Side-chain chemistry of a minibinder for an Ignicoccus Zn binding domain-containing protein

How does a small helical binder cover a surface where oily and charged groups sit side by side? This site on the Zn binding domain-containing protein from Ignicoccus spans a helix and nearby loops, mixing aromatic rings and aliphatic side chains with aspartates and arginines.

Target sequence: MGRRKRRKKIIRRRPTLPNVFQCPHCGAQTLIIDIVTNKREGTRKAIIRCGTCHLYYEIDVTDNPLADKAWVYGKFIDAYYEGRVPLPESEEAEE

Starting binder sequence: PPKAAIIALKIRTYRQYVEYYREYLEEAKDDDGDDEDDEEIEQIIQYLERLIQQDERLLAEASS

Folding the sequences together gives this model.
């Protein structure tokens, strides 16, 4: 039984990319980013939403073919802390 | 929150993704493959690393 080297490494190890992010509004780990490509129109759009507080935002990423969820999260975080993301509690009940 | 905390959050997120992409490429090295996806992933890594470098400079100045 000779020593056999199996170089195949055919382990389909998909990277375990973080697919949920911490929401900057409510702090829950329920922020989901989806990047949608429309091949017919040649457009790409990132949709950001929180499953807990229902924060919602869209970013056009057509101009950046290398945009991924990490890049999108960074852009979203900038927009949020600069006050550009509509808050789900924007209707204020003043009592 | 302080700007430094915001910048640090972005850097941490970029680094997590770079680490995951590099793990994927490491697995592909034993393949002898001319995977065109590998080149695209390497471009994404380079782009994220450039963002990290930019934000690390901002972090150093924002913490002042």
């Amino acid at each position: 039984m000779g020593r056999r080297k199996r170089r195949k490494k055919i382990i389909r190890r998909r990277p375990t990319l973080p697919n949920v992010f911490q929401c900057p509004h409510c702090g829950a780990q329920t922020l989901i980013i989806d990047i949608v490509t429309n091949k017919r129109e040649g457009t790409r759009k990132a949709i950001i939403r929180c499953g807990t507080c229902h924060l919602y935002y869209e970013i056009d990423v057509t101009d950046n073919p290398l945009a991924d969820k990490a890049w999108v999260y960074g852009k979203f975080i900038d927009a949020y802390y600069e006050g550009r993301v509509p808050l789900p509690e924007s209707e204020e009940a003043e009592e | 929150p302080p700007k430094a905390a915001i910048i640090a959050l972005k850097i941490r997120t970029y680094r997590q993704y770079v680490e995951y992409y590099r793990e994927y490429l490491e697995e592909a090295k034993d393949d002898d493959g001319d995977d065109e996806d590998d080149e695209e992933i390497e471009q994404i890594i380079q782009y994220l690393e450039r963002l990290i470098q930019q934000d690390e400079r901002l972090l150093a100045e924002a913490s002042s």

All structures and binding outcomes here are computed, not measured. Each trial makes its replacements in the parent, the best binder so far.

1. Is p.Tyr14Asp/p.Tyr24His worth making? In the binder's first helix, Tyr14 rests on target Ala70, while Tyr24 has no steady partner. Prediction: Probably not; binding is expected to fall sharply. Asp14 only grazes target Ala70, His24 brushes target Arg14, and binder Leu9 leaves target Tyr73 and Ile77. Trading a ring for a carboxylate beside a nonpolar patch is a likely cost, though the two replacements are not tested separately.

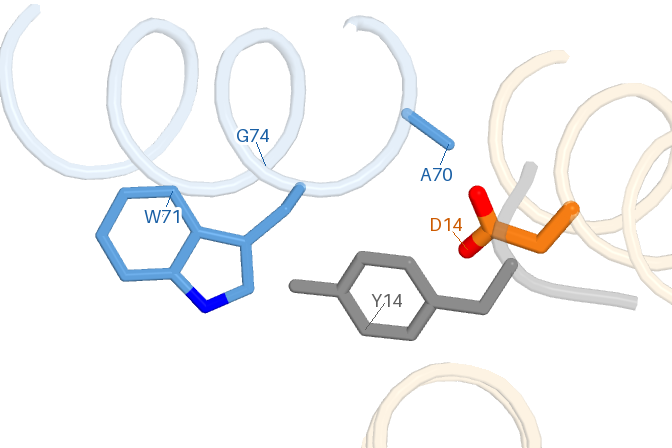
The p.Tyr14Asp replacement, with the old side chain gray, the new one orange, and target Ala70, Trp71 and Gly74 blue. Here and below, any dashes link polar atoms that lie close in one sampled model; the description keeps to bonds found in a majority of the models.

2. Would p.Pro1Ala/p.Leu48Glu count as affinity maturation? The binder's terminal Pro1 lies against target Tyr81, and Leu48, in its second helix, lightly touches target Asp68, Ala70 and Trp71. Prediction: No, modelled affinity erodes. Ala1 holds no steady contact, and Glu48 sits near target Asp68. Repulsion between these acids may add to the lost packing.

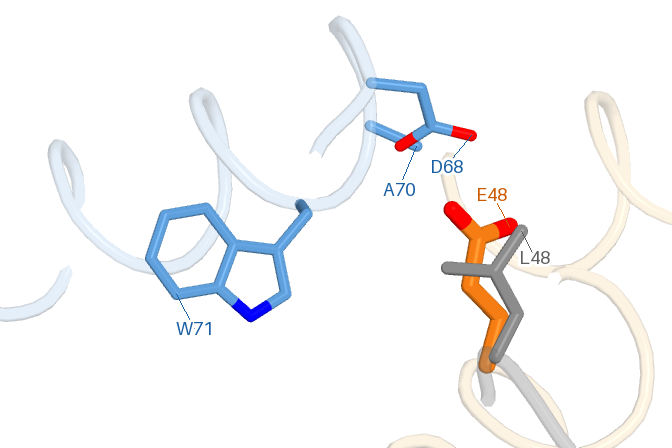
The p.Leu48Glu replacement beside target Asp68, Ala70 and Trp71.

3. Where does p.Tyr21Asp/p.Glu23Val stand relative to the parent? On the first helix, binder Tyr21 hydrogen-bonds to target Asp68, and Glu23 skims target Arg13. Prediction: Far behind in computed binding. Val23 meets target Arg14 and Pro15, but Asp21 puts a negative charge close to target Asp68. Turning a hydrogen bond into a repulsion probably outweighs the added packing.

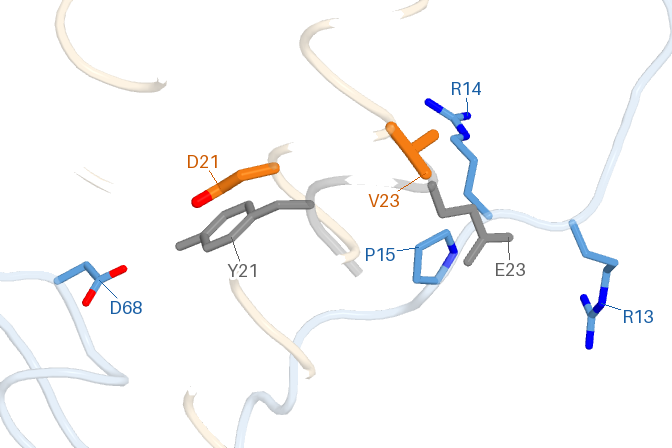
The p.Tyr21Asp/p.Glu23Val pair with target Arg13, Arg14, Pro15 and Asp68.

4. Where does p.Glu40Lys/p.Gln43Arg land against the parent? In the binder's second helix, Glu40 lacks a steady contact and Gln43 leans on target Leu66. Prediction: About on par in modelled binding. Lys40 just reaches target Pro65 and Leu66, and Arg43 keeps the contact with that leucine. These nonpolar neighbours presumably offer a positive charge little reward.

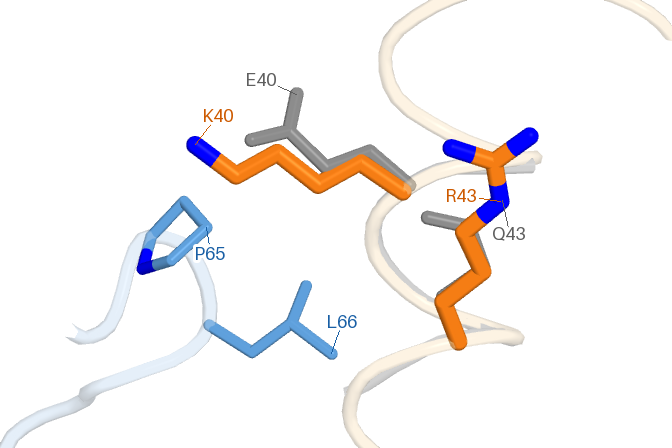
The p.Glu40Lys/p.Gln43Arg pair near target Pro65 and Leu66, with the parent overlaid on the new pose.

5. Is p.Lys10Asp/p.Tyr17His a good or bad idea for binding? In the first helix, binder Lys10 lies along target Gly74 and Ile77 and forms a salt bridge with Asp78. Binder Tyr17 nestles among target Leu17, Pro18, Phe21, Asp68, Lys69 and Ala70, hydrogen-bonding to the Pro18 backbone. Prediction: A bad idea; computed binding drops steeply. The binder cannot be placed reliably, so its new contacts are unknown. Charge reversal opposite target Asp78 and a smaller, more polar ring could both contribute.

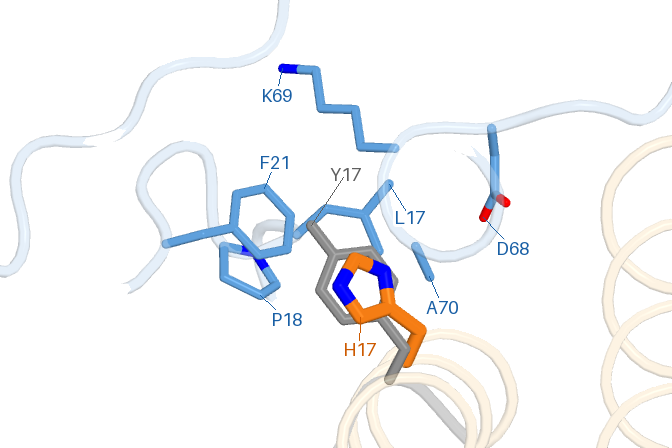
The p.Tyr17His replacement with target Leu17, Pro18, Phe21, Asp68, Lys69 and Ala70.

6. Is p.Tyr20Asn/p.Tyr47Val worthwhile? Binder Tyr20, in the first helix, covers target Thr16 and Leu17. Binder Tyr47, in the second, contacts target Asn64, Leu66 and Trp71, with hydrogen bonds to Asn64 and Trp71. Prediction: Probably, yes; a gain in binding is expected. Asn20 retains only target Thr16, and Val47 only target Leu66, but binder Tyr21 and Tyr24 now reach target Leu17 and Arg14, respectively. Less bulk may let these other rings settle closer. This variant becomes the parent.

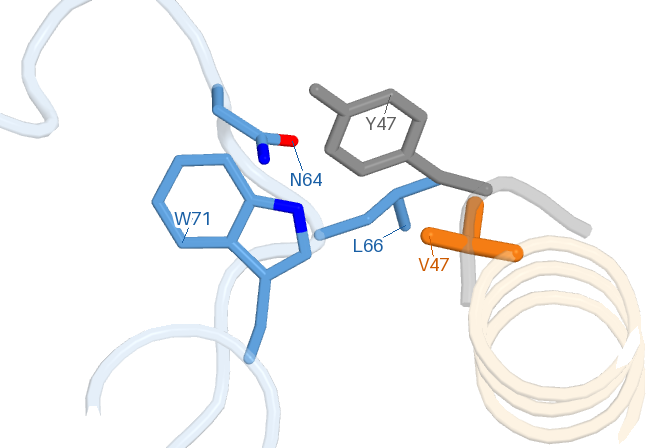
The p.Tyr47Val replacement beside target Asn64, Leu66 and Trp71.

7. Would p.Leu9Phe/p.Tyr17Arg mature affinity? On the first helix, binder Leu9 touches target Tyr73 and Ile77, while Tyr17 fills the pocket around target Pro18, Phe21 and Ala70. Prediction: No, computed affinity erodes severely. The binder shifts, with Phe9 against target Phe21, Gln22 and Tyr73. Arg17 gains a salt bridge to target Asp68 and a hydrogen bond to the Leu66 backbone, but abandons target Leu17, Pro18 and Phe21. The polar links seem a poor substitute for ring packing, although Phe9 may share responsibility.

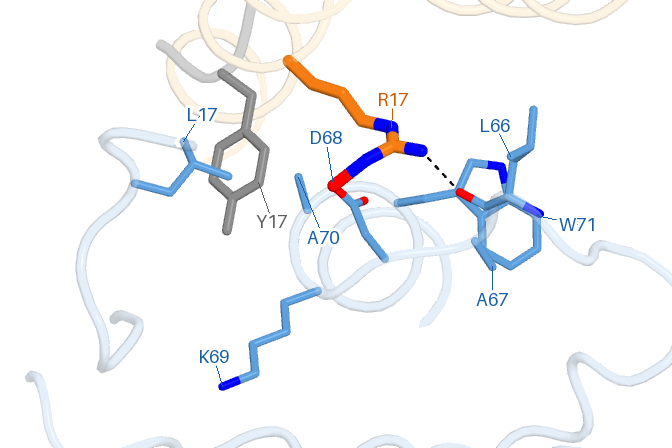
The p.Tyr17Arg replacement with target Leu17 and the stretch from Leu66 to Trp71.

8. How does p.Pro1Phe/p.Asn20Ile stand against the parent? Binder Pro1 contacts target Tyr81, and binder Asn20 contacts target Thr16. Prediction: Behind it in modelled binding. Phe1 moves to target Pro24, Ile20 lies on target Pro15, Leu17 and Pro18, and binder Glu40 gains a salt bridge to target Arg14. These contacts do not readily explain the decline.

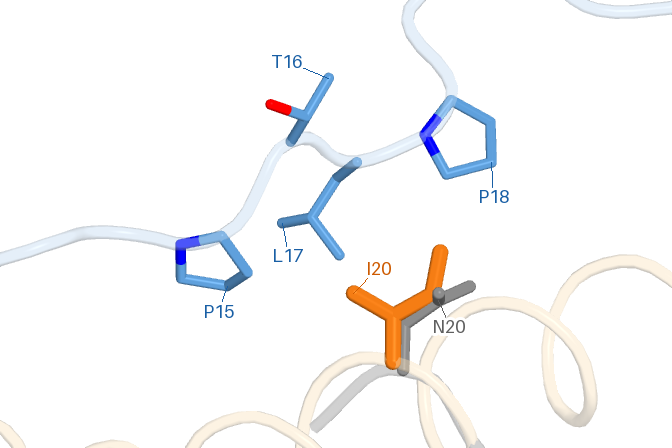
The p.Asn20Ile replacement beside target Pro15, Thr16, Leu17 and Pro18.

9. Does p.Tyr14Glu/p.Asp37Glu land above, below or alongside the parent? Binder Tyr14 covers target Ala70 and Gly74, while Asp37, in the binder's second helix, has no steady partner. Prediction: Far below it in computed binding. Neither glutamate holds a target contact. As in trial 1, an acid at position 14 accompanies a large loss, suggesting that the small target residues here suit a broad, uncharged ring.

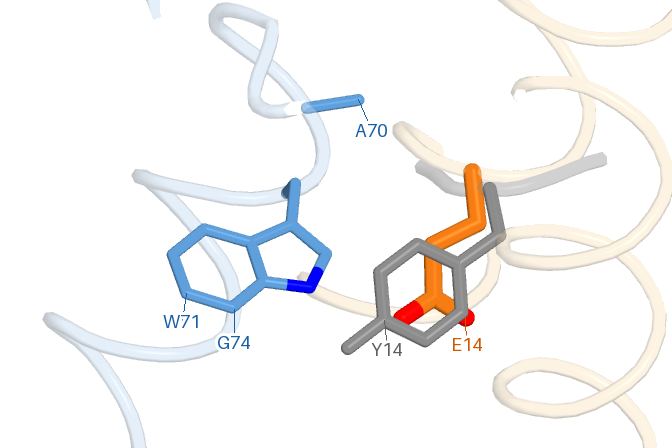
The p.Tyr14Glu replacement with target Ala70, Trp71 and Gly74.

10. Is p.Ile6Leu/p.Arg12Tyr a good or bad move? In the binder's first helix, Ile6 touches target Tyr81 and Arg12 makes no lasting contact. Prediction: A good move; modelled affinity rises. Leu6 spans target Ile77 and Tyr81, while Tyr12 still has no steady partner. Binder Lys3 takes over from Pro1 on target Tyr81, Leu9 trades target Tyr73 for Gln22, and binder Glu40 reaches target Leu66. Leucine's shape may fit this nonpolar patch better, though an indirect effect of Tyr12 is possible. Both replacements carry forward into the new parent.

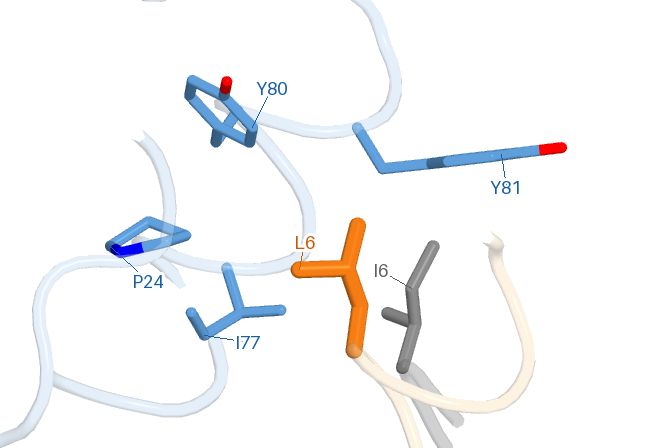
The p.Ile6Leu replacement with target Pro24, Ile77, Tyr80 and Tyr81.

11. Is p.Glu39Arg/p.Val47Phe worth adopting? On the binder's second helix, Glu39 has no steady contact, and Val47 now only brushes target Leu66 and Trp71. Prediction: Not for binding; little change is expected. Phe47 sits more fully on both, Arg39 finds no partner, and binder Glu40 loses target Leu66. Together with trial 6, this suggests that a ring at position 47 is dispensable.

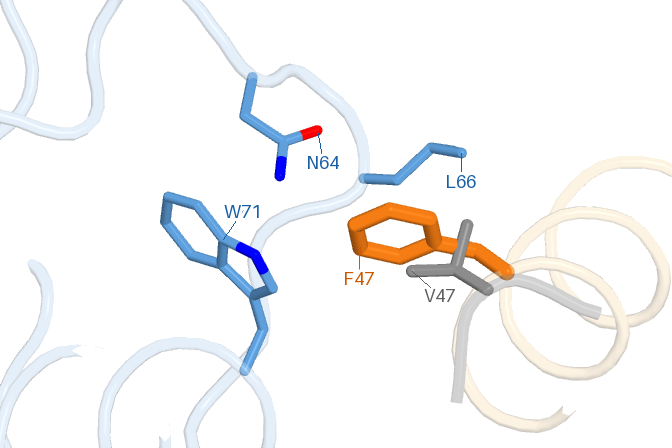
The p.Val47Phe replacement beside target Asn64, Leu66 and Trp71.

12. Would p.Thr13Val/p.Tyr17Phe be an affinity-maturing change? Binder Thr13, in the first helix, sits against target Phe21, Ala70 and Tyr73, and binder Tyr17 hydrogen-bonds from its pocket to the backbone of target Pro18. Prediction: No, computed affinity stays about flat. Both new side chains preserve the packing. Phe17 lacks the hydrogen bond, while binder Asn20 gains one to the backbone of target Thr16. Shape appears to matter more than either hydroxyl.

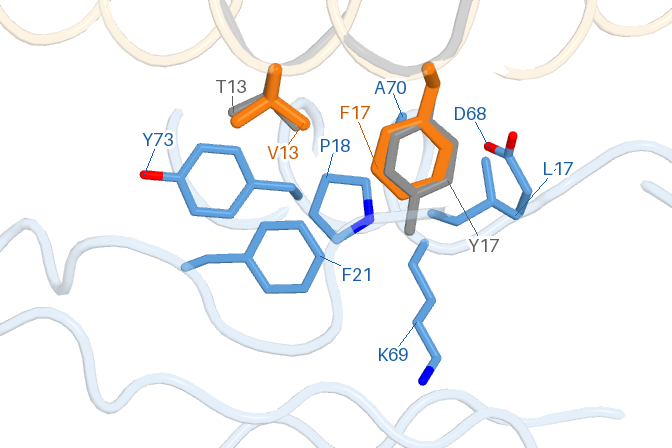
The p.Thr13Val/p.Tyr17Phe pair with target Leu17, Pro18, Phe21, Asp68, Lys69, Ala70 and Tyr73.

13. Where does p.Tyr17Phe/p.Glu27Ile stand relative to the parent? Binder Tyr17 occupies its pocket, and Glu27, farther along the first helix, has no steady partner. Prediction: Roughly level in modelled binding. Phe17 keeps the pocket contacts, and Ile27 grazes target Lys9 and Arg13. The hydroxyl again looks optional, though the hydrogen bond from binder Asn20 to target Thr16 reappears and may compensate.

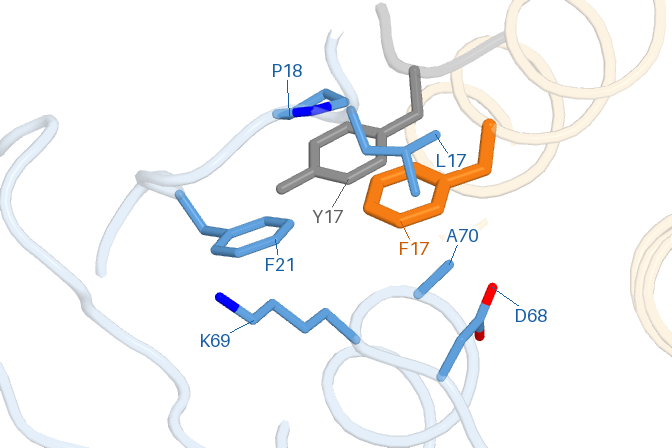
The p.Tyr17Phe replacement among target Leu17, Pro18, Phe21, Asp68, Lys69 and Ala70.

14. Where does p.Thr13Val/p.Asp31Glu land? Binder Thr13 contacts target Phe21, Ala70 and Tyr73, while Asp31, in a binder loop, holds no contact. Prediction: About on par with the parent in computed binding. Val13 keeps the same partners, and Glu31 skims target Ile10. Valine and threonine share a branched shape and similar size, which probably lets either serve.

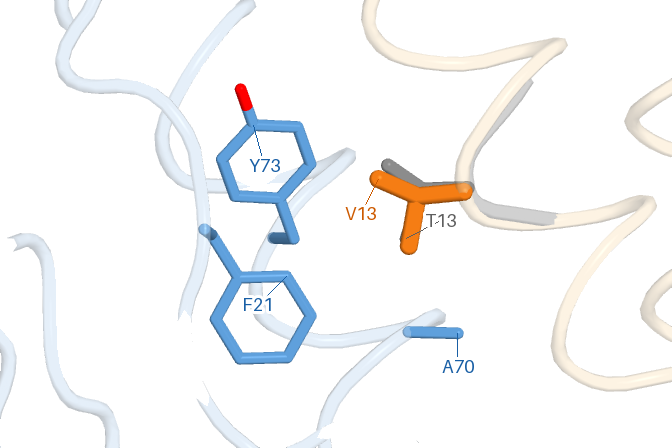
The p.Thr13Val replacement with target Phe21, Ala70 and Tyr73.

15. Is p.Glu40Gln/p.Gln43Met a good or bad idea? Both binder residues rest on target Leu66. Prediction: Neither, really; modelled binding holds steady. Both new side chains keep that contact, and Gln40 adds a hydrogen bond to the backbone of target Pro65. Such a bond may merely replace one to water, bringing little net gain.

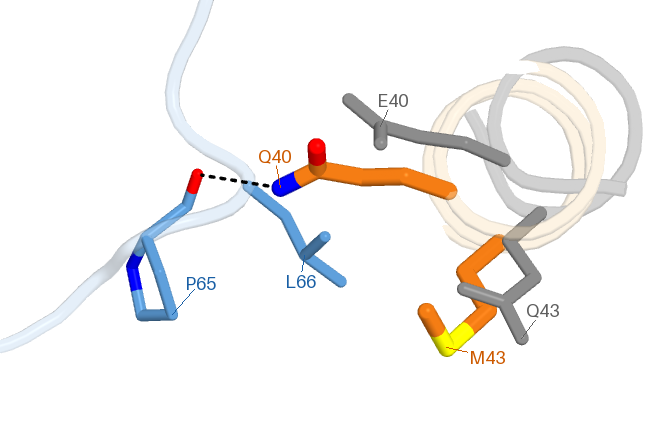
The p.Glu40Gln/p.Gln43Met pair beside target Pro65 and Leu66.

16. Would p.Lys3Tyr/p.Gln16Val pay off? In the binder's first helix, Lys3 lies on target Tyr81 and Gln16 on target Pro18. Prediction: Not for binding; no real change is expected. Tyr3 and Val16 keep those respective partners, suggesting that these contacts need some carbon surface more than a particular side chain.

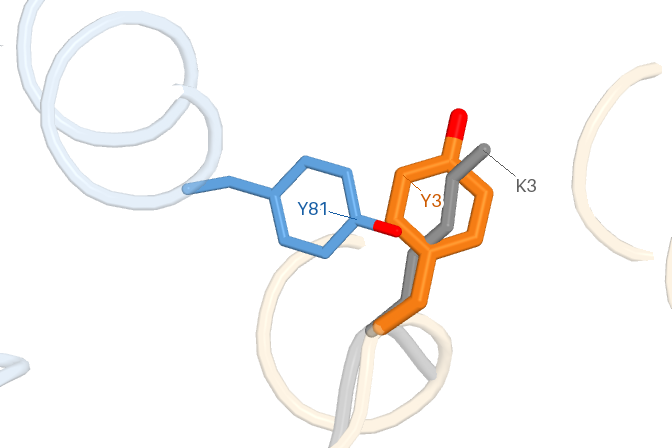
The p.Lys3Tyr replacement beside target Tyr81.

17. Would p.Tyr17Trp/p.Ile44Trp mature affinity? Binder Tyr17 sits in its pocket, and Ile44, on the second helix, touches target Leu66. Prediction: No, computed affinity erodes greatly. Trp17 keeps the pocket neighbours but not the hydrogen bond, while Trp44 contacts target Leu66 and Asp68 and hydrogen-bonds to the Leu66 backbone. Binder Thr13, Gln16 and Asn20 lose target Ala70, Pro18 and Thr16, respectively. Since phenylalanine is tolerated without the bond, the likelier cause is that one or both bulky indoles displace the first helix.

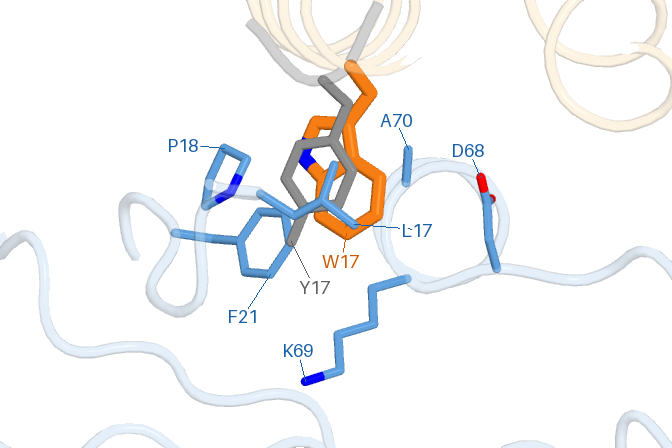
The p.Tyr17Trp replacement among target Leu17, Pro18, Phe21, Asp68, Lys69 and Ala70.

The best design overall comes from trial 10 and carries p.Ile6Leu/p.Arg12Tyr/p.Tyr20Asn/p.Tyr47Val. It is predicted to bind better than the starting design, with a confidently modelled interface.

Final binder sequence: PPKAALIALKIYTYRQYVENYREYLEEAKDDDGDDEDDEEIEQIIQVLERLIQQDERLLAEASS

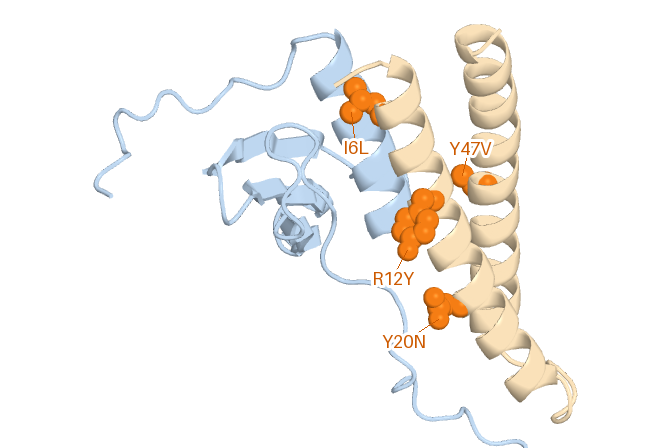
The whole final complex, with the target pale blue, the binder pale orange and the side chains that differ from the start as orange spheres.

What does this target want from a binder? The predictions favor an interface carried mainly by the first helix. At its centre, binder position 17 takes tyrosine or phenylalanine for the pocket around target Pro18, Phe21 and Ala70, supported by threonine or valine at 13 and by Tyr14 over target Ala70 and Gly74. They also favor keeping binder Lys10 opposite target Asp78 and binder Tyr21 opposite target Asp68, although every trial changes two residues, so individual roles are inferred.

Around this core, predicted gains come with binder Leu6 against target Ile77 and Tyr81, introduced alongside binder Tyr12, and with the smaller pair Asn20 and Val47. The second helix covers target Leu66 through positions 40, 43 and 44, and binder positions 3, 16, 40 and 43 accept varied side chains. The predictions disfavor variants with acids at binder positions 10, 14, 21 or 48, histidine or arginine at 17, tryptophans at both 17 and 44, or Phe1 paired with Ile20.